Biochemist: This site poses a mixed problem. Greasy target residues (L29, P92, V95, L98, A99) lie among acids (D30, E32, E102, D105) and the polar N103, so a binder has to cover the first group and answer the second. The target is a LEA-2 subgroup domain-containing protein from Wenzhouxiangellaceae, and the binder is a nanobody. Residues are counted straight along each chain, not by an antibody scheme.

Target sequence: MCAGLVACGGGPRQVRGELPLVMLETLSLDGEGVVLQLAVRNINDTRLQINRVNVELRLDSAAAASLNSVPVDVQIPPRGRDMLHFEAMLEPRAVELLAALENNDRNSVGWQIEITFDPDRGRQRSEGSGFLHPVPGQPGRFR

Starting nanobody: QVQLQESGGGLVQAGGSLRLSCAASGNTRNILTIGWYRQAPGKEREFVAAIILGVRIKYADSVKGRFTISRDNAKNTVYLQMNSLKPEDTAVYYCASNFRVYWGQGTQVTVSS

The two are predicted to dock like this:
Amino acid sequence: MCAGLVACGGGPRQVRGELPLVMLETLSLDGEGVVLQLAVRNINDTRLQINRVNVELRLDSAAAASLNSVPVDVQIPPRGRDMLHFEAMLEPRAVELLAALENNDRNSVGWQIEITFDPDRGRQRSEGSGFLHPVPGQPGRFR
Amino acid sequence: QVQLQESGGGLVQAGGSLRLSCAASGNTRNILTIGWYRQAPGKEREFVAAIILGVRIKYADSVKGRFTISRDNAKNTVYLQMNSLKPEDTAVYYCASNFRVYWGQGTQVTVSS
Repeated sequence: MCAGLVACGGGPRQVRGELPLVMLETLSLDGEGVVLQLAVRNINDTRLQINRVNVELRLDSAAAASLNSVPVDVQIPPRGRDMLHFEAMLEPRAVELLAALENNDRNSVGWQIEITFDPDRGRQRSEGSGFLHPVPGQPGRFR
Repeated sequence: QVQLQESGGGLVQAGGSLRLSCAASGNTRNILTIGWYRQAPGKEREFVAAIILGVRIKYADSVKGRFTISRDNAKNTVYLQMNSLKPEDTAVYYCASNFRVYWGQGTQVTVSS
């Protein structure tokens, strides 16, 4: 069926329509909740327009924060990246986990994130995961 | 389990001052934030001010420059000094810890014209 005919094609392939990569860069406590910094990397050879996002954050698999249809209105150049900032409220379990990090009851907390780009256009989701640690000398900041 | 107890509310003339106190007890080791929220009749509870890990302070724009949050030497009591009070500051003021996880019972502040 695909029979390598596609693989035998001529010039270099353009990467188009791939979902961007997403990483939680920092989480900082604020007086009303948290500020999240998400890195979004466009892995396509075409410009990526993002107008609105849904964000779902989990800490140690527990629901931690969610944002629904938040405007961002950015263009990310081909192969470029951007840093998106969000303010969110934390679920009580997430607060307990961050307290454990701050008190050195734990050394790390796993994070998982799902971000849906332009949710009115369907199921364009990127996922990321990693671990949060306290930033030495910066109380209430994690990376 | 954290317990919070507010005190210091009352009736004051516009332009006056009040100082609210929030005493925390119980398992205070895990307190990340202590802050103040307020709720006027018929309105939703709104953020006023918070102190994060005893060092960082945030104010709502509506109170910045008039209200001051501070912590005493004992570290388990947070104060809200409210100056230049206006009738629109009339509300029940709630102390909360860890953002909105633990709440006090509230203390009434009434600012008369």

Structural biologist: One caution first: both the complexes and the binding outcomes here are computed, and nothing has been measured.

Biochemist: Let's begin in CDR3 with V101→L, which keeps the side chain greasy but makes it longer. What happens?

Structural biologist: This variant ranks better and becomes the best design so far. V101 touches only P92 of the target, whereas L101 reaches both P92 and V95. The larger side chain probably covers more of the greasy surface.

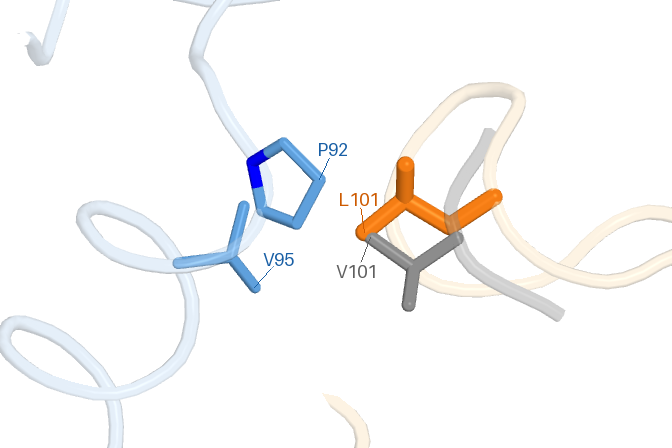
V101→L in close-up, with the old side chain in gray, the new one in orange and target residues P92 and V95 in blue. In every panel, a dashed line is a polar contact in that particular model; the text counts only contacts that most of the models share.

Biochemist: Now CDR1, with R29→F. That trades a positive charge for an aromatic ring.

Structural biologist: The modelled interaction gets much weaker, so R29 stays. R29 pairs its charge with target D105, packs against N103 and hydrogen-bonds to N103 through its own backbone. F29 has no reliably placed contacts. A likely reason is that phenylalanine cannot answer the acid's charge.

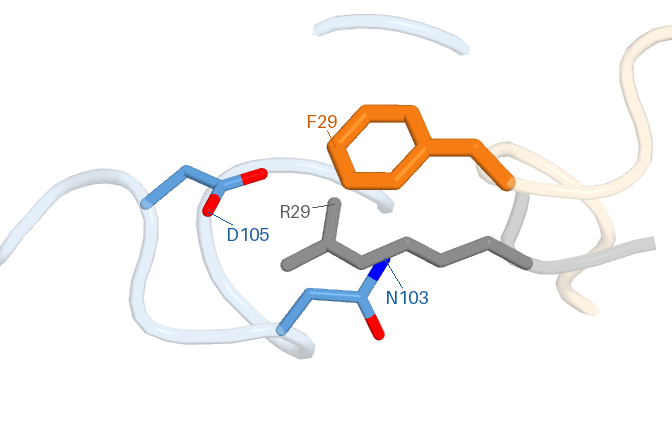
R29→F beside target residues N103 and D105.

Biochemist: Back in CDR3, consider N98→R, a small neutral side chain exchanged for a long charged one.

Structural biologist: It is predicted to diminish binding severely, and N98 is kept. N98 packs against V95 of the target, while the model cannot settle R98 with any confidence. Perhaps a bulky charge suits the surroundings of a greasy valine poorly.

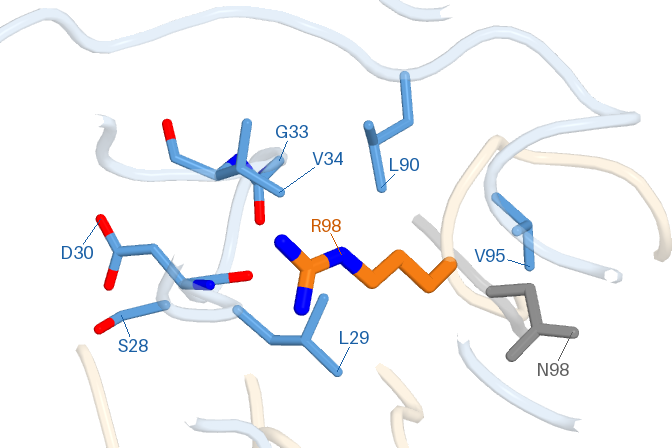
N98→R laid onto the earlier design's pose, near target residues L29, D30, L90 and V95.

Biochemist: What about R29→Q, which stays polar but gives up the charge?

Structural biologist: This one also ranks far worse, and the best design so far is unchanged. The contacts of R29 with N103 and D105 have no dependable counterpart for Q29. Polarity alone does not seem to replace the positive charge.

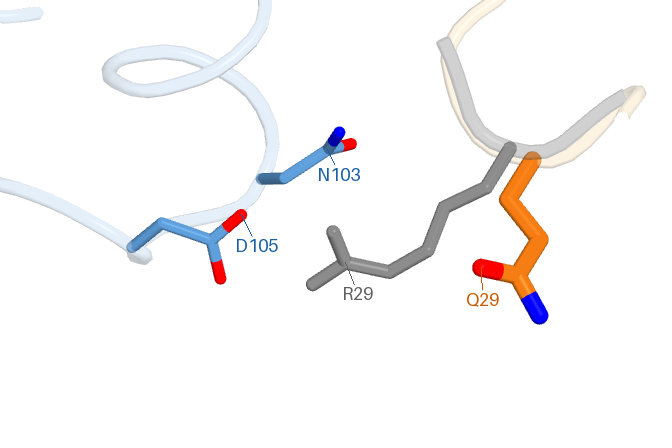
R29→Q laid onto the earlier design's pose, beside target residues N103 and D105.

Biochemist: Another positive residue, this time in CDR2: K58→L.

Structural biologist: The replacement is expected to reduce affinity by a wide margin, so K58 remains. K58 forms a salt bridge with target D30 and packs on G31; L58 keeps only G31. Nearby, F47 also loses G31, and R56 loses its hydrogen bond to the backbone of P139. Leaving D30 without its charge partner is a plausible cause.

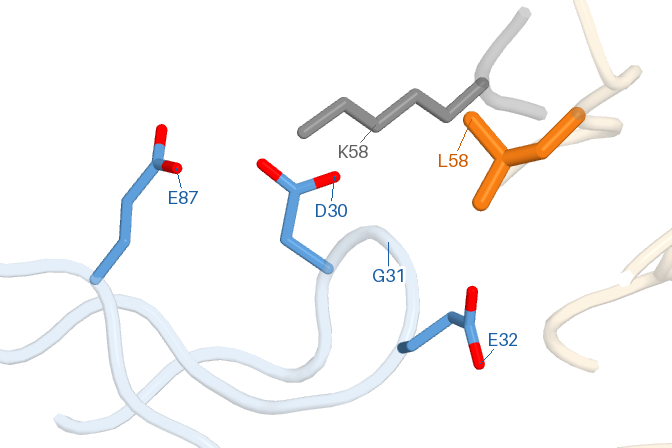
K58→L near target residues D30, G31, E32 and E87.

Biochemist: And R29→L, aliphatic rather than aromatic or polar?

Structural biologist: Much worse again, by predicted rank, and R29 is retained. L29 of the binder has no trustworthy placement against N103 or D105. Like F and Q, it lacks the positive charge, which fits the same inference.

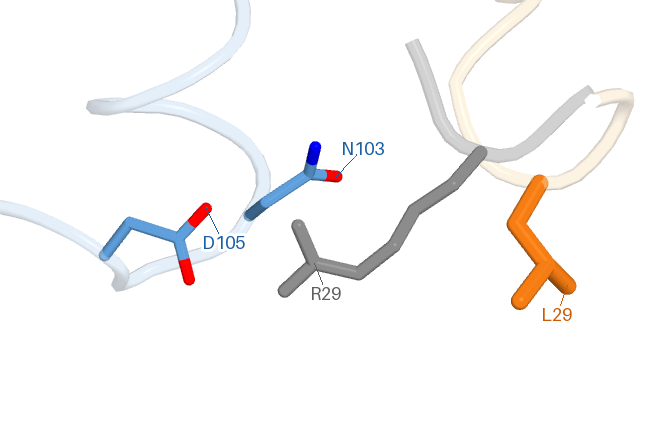
R29→L laid onto the earlier design's pose, beside target residues N103 and D105.

Biochemist: Next, two replacements together: A50→Y/F99→R. One adds an aromatic ring in CDR2, the other swaps a ring for a charge in CDR3.

Structural biologist: The pair is predicted to diminish binding strongly, and neither replacement is carried forward. A50 packs on target G31, and F99 covers L29, G31, E32, G33 and V95. Neither new side chain is confidently placed. Added bulk at 50 and lost greasy surface at 99 could both hurt, but this variant cannot divide the blame.

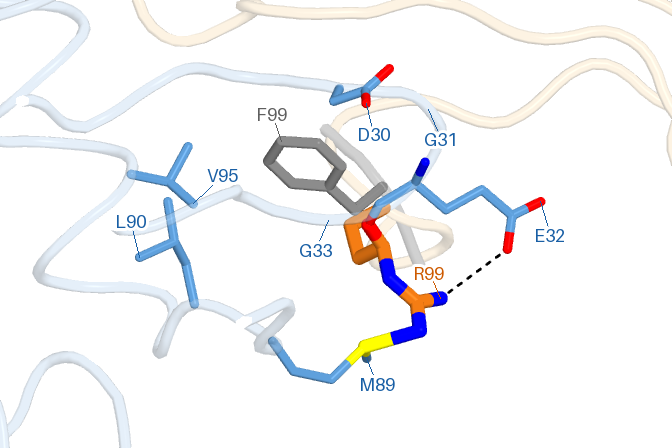
The F99→R half of A50→Y/F99→R, near target residues G31, E32, G33 and V95.

Biochemist: Then take position 99 alone, with F99→V. It stays greasy but is smaller and has no ring.

Structural biologist: The modelled interaction still gets far weaker, so F99 stays. V99 keeps contact with E32 but gives up L29, G31, G33 and V95. The simplest inference is that valine is too small to cover what the phenylalanine covers.

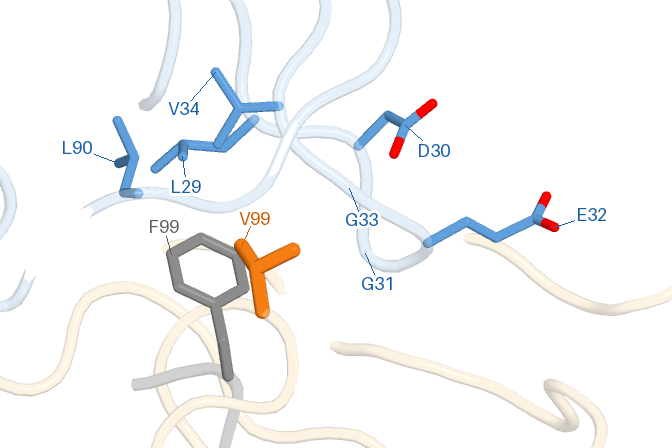
F99→V near target residues L29, G31, E32 and G33.

Biochemist: Position 101 now holds leucine. Does L101→M, a flexible side chain of similar size, change anything?

Structural biologist: It ranks about level, and the best design so far keeps L101. Both side chains pack on P92 and V95 of the target. Similar size and greasiness probably make them interchangeable here.

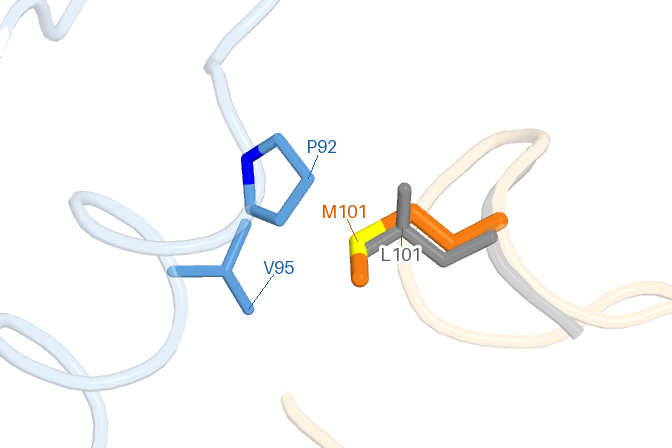
L101→M beside target residues P92 and V95.

Biochemist: Another CDR3 pair: N98→K/F99→L, a new positive charge next to a ring replaced by an aliphatic chain.

Structural biologist: It ranks far worse, and both original residues stay. The contacts of N98 with V95, and of F99 across the L29 to G33 stretch and V95, are not reliably recovered. The charge at 98 and the missing ring at 99 are both suspects, and the pair does not separate them.

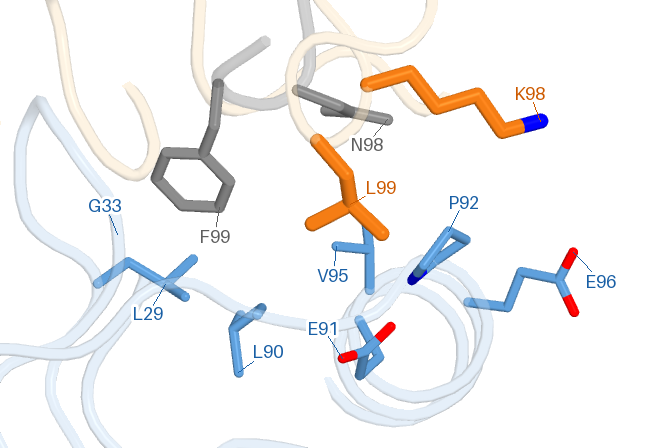
N98→K/F99→L laid onto the earlier design's pose, near target residues L29, G33, P92 and V95.

Biochemist: In CDR2, how about L53→V, greasy for greasy but shorter and branched close to the backbone?

Structural biologist: This replacement is predicted to boost binding, and V53 joins L101 in the new best design so far. L53 packs on E102 and P139 of the target; V53 packs on P139 and G140. That is an exchange of contacts rather than a clear gain, so they do not explain the improvement.

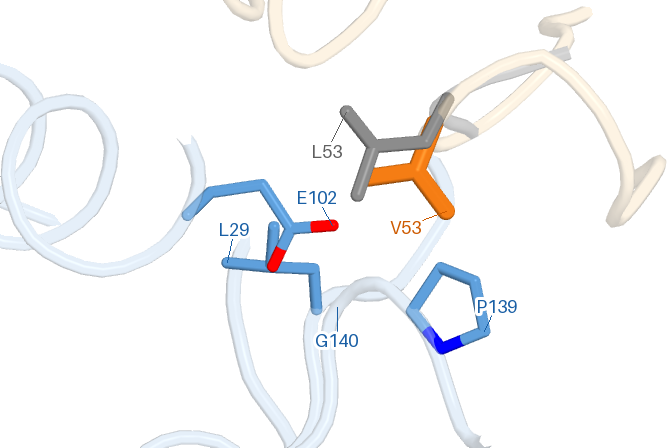
L53→V near target residues E102, P139 and G140.

Biochemist: Two more in the same loop: I52→T/V55→G. Both shed greasy bulk, and T52 adds a hydroxyl.

Structural biologist: The pair ranks better, and both replacements are carried forward. T52 keeps target L29 but drops D30 and G31, while position 55 has no steady target contact before or after. The gains lie elsewhere: Y37 hydrogen-bonds to E32, A50 packs on G31 and R56 packs on D30. Those contacts may account for the improvement, but credit cannot be split between the two replacements.

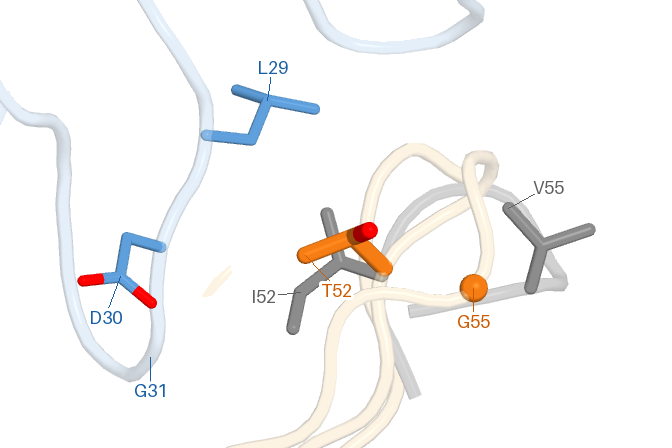
I52→T/V55→G near target residues L29, D30 and G31.

Biochemist: In CDR1, L32→A trims a greasy side chain almost to nothing.

Structural biologist: That is expected to reduce affinity greatly, so L32 stays. L32 packs on L29, L98, A99 and E102 of the target, and A32 has no confident contacts in its place. Alanine is probably too small to fill that greasy spot.

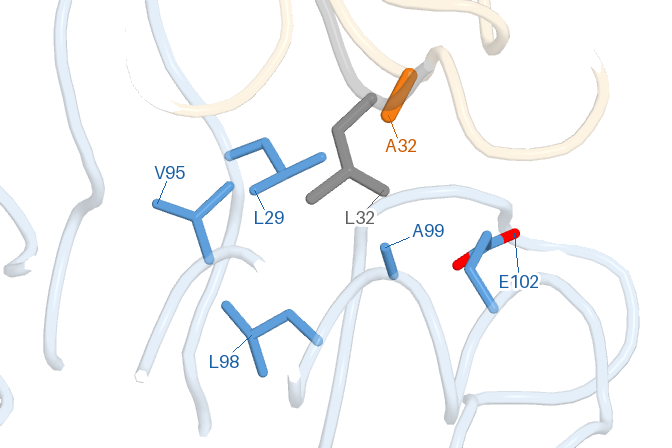
L32→A laid onto the earlier design's pose, near target residues L29, L98, A99 and E102.

Biochemist: Its neighbour next: N30→S, polar for polar, but shorter.

Structural biologist: Predicted binding is essentially unchanged, and N30 is kept. The hydrogen bond from N30 to target N103 gives way to faint contact with N103 and A99. Elsewhere, K58 gains a salt bridge with E32, while R29 loses its own with D105 and Y37 its hydrogen bond to E32. These shifts may roughly cancel.

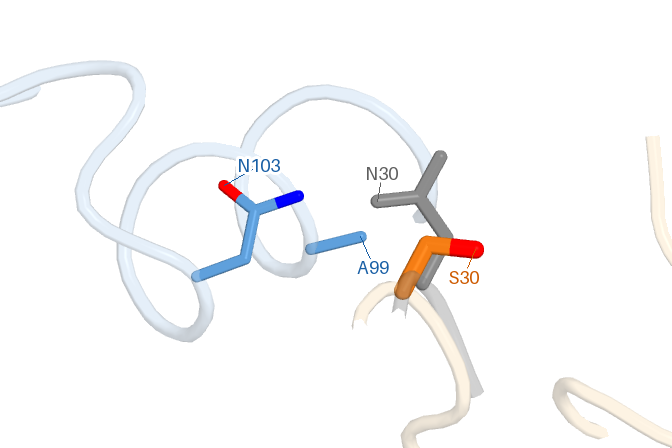
N30→S beside target residues A99 and N103.

Biochemist: What if G54→T puts a side chain where CDR2 has none?

Structural biologist: The variant ranks far worse, and G54 remains. G54 only grazes target P139, whereas T54 packs on it. Meanwhile V53 loses E102 and R56 loses D30. The added bulk may disturb those neighbours, costing more than the new contact returns.

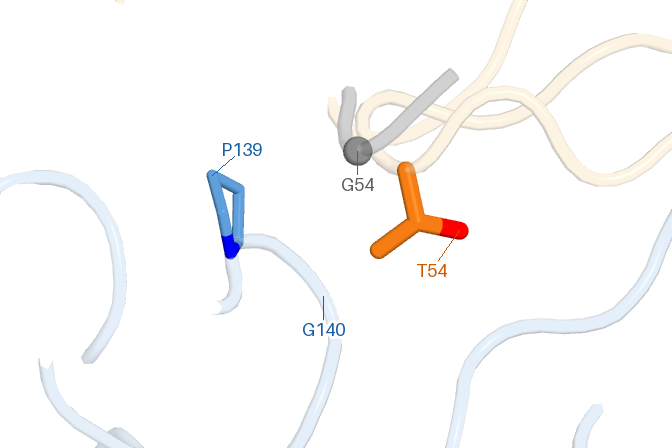
G54→T beside target residues P139 and G140.

Biochemist: Position 53 again, now in the current background: V53→L.

Structural biologist: The modelled interaction gets weaker, so V53 stays. Both side chains pack on E102 and P139, so the local contacts don't explain the drop. Farther away, Y37 and R100 lose their polar and charged contacts with target E32, though K58 gains a salt bridge with it.

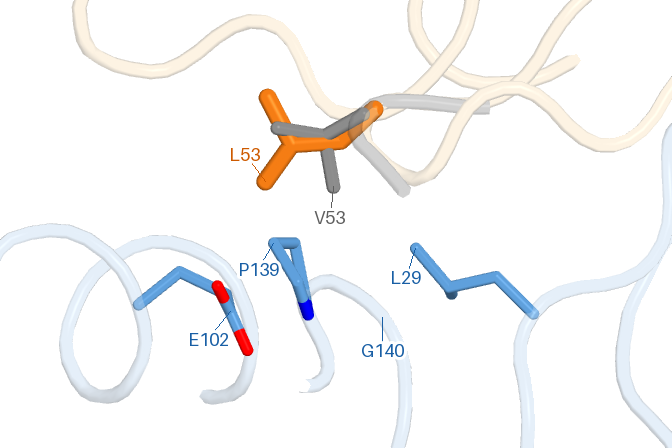
V53→L near target residues L29, E102, P139 and G140.

Biochemist: And V53→I, which is larger than valine but shares its branching next to the backbone?

Structural biologist: It ranks about the same, and V53 is retained. I53 keeps P139 but not E102. Valine and isoleucine share a branch that leucine lacks at that point, so shape near the backbone may matter more here than size.

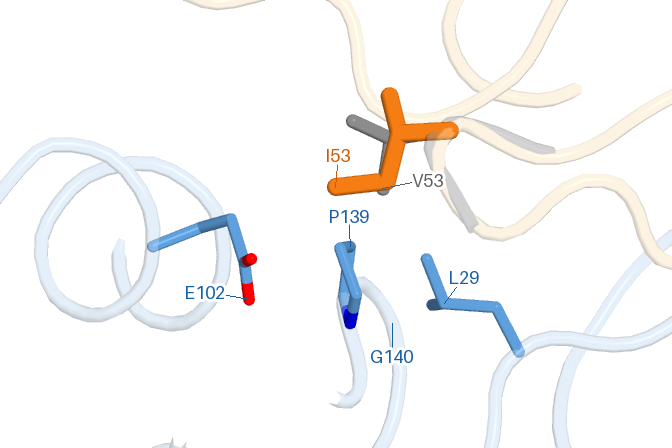
V53→I near target residues L29, E102, P139 and G140.

Biochemist: So which design finishes on top?

Structural biologist: The one carrying I52→T, L53→V, V55→G and V101→L, which is predicted to bind far better than the start.

Final nanobody: QVQLQESGGGLVQAGGSLRLSCAASGNTRNILTIGWYRQAPGKEREFVAAITVGGRIKYADSVKGRFTISRDNAKNTVYLQMNSLKPEDTAVYYCASNFRLYWGQGTQVTVSS

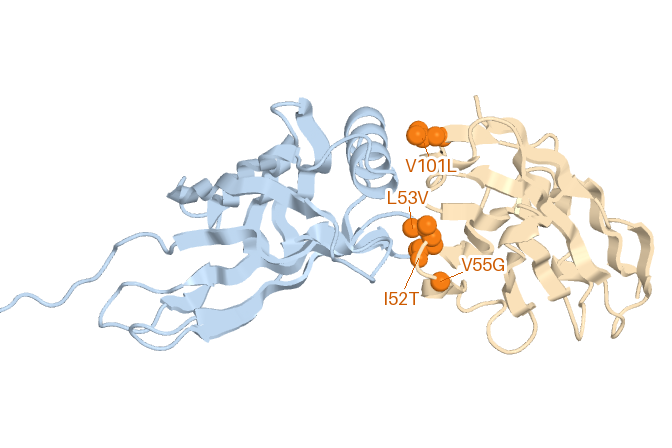
The whole final complex, with the target in pale blue, the binder in pale orange and the side chains that differ from the start as orange spheres.

Biochemist: What does this target want from a binder, then?

Structural biologist: The predictions favor greasy side chains of sufficient size at three binder positions. L32 covers L29, L98 and A99; F99 covers the G31 to G33 stretch and V95; and L101, or methionine, covers P92 and V95. Shrinking L32 or F99 is costly.

Biochemist: And the charges?

Structural biologist: They favor arginine at 29, near N103 and D105, since F, Q and L all fail there. Its salt bridge may not be the whole story, because the N30→S model loses it without a penalty. Lysine at 58 also looks important, facing the acids D30 and E87. At 98, a small neutral asparagine is preferred: arginine fails alone, and lysine fails alongside F99→L.

Biochemist: That leaves the CDR2 loop.

Structural biologist: There the predictions favor glycine at 54 and valine or isoleucine over leucine at 53. T52 and G55 help as a pair, with their separate shares unknown. Tyrosine at 50 remains unresolved, having been tried only with F99→R. Overall, keep the greasy center well filled, keep positive charge facing the acids, and avoid extra bulk at 54.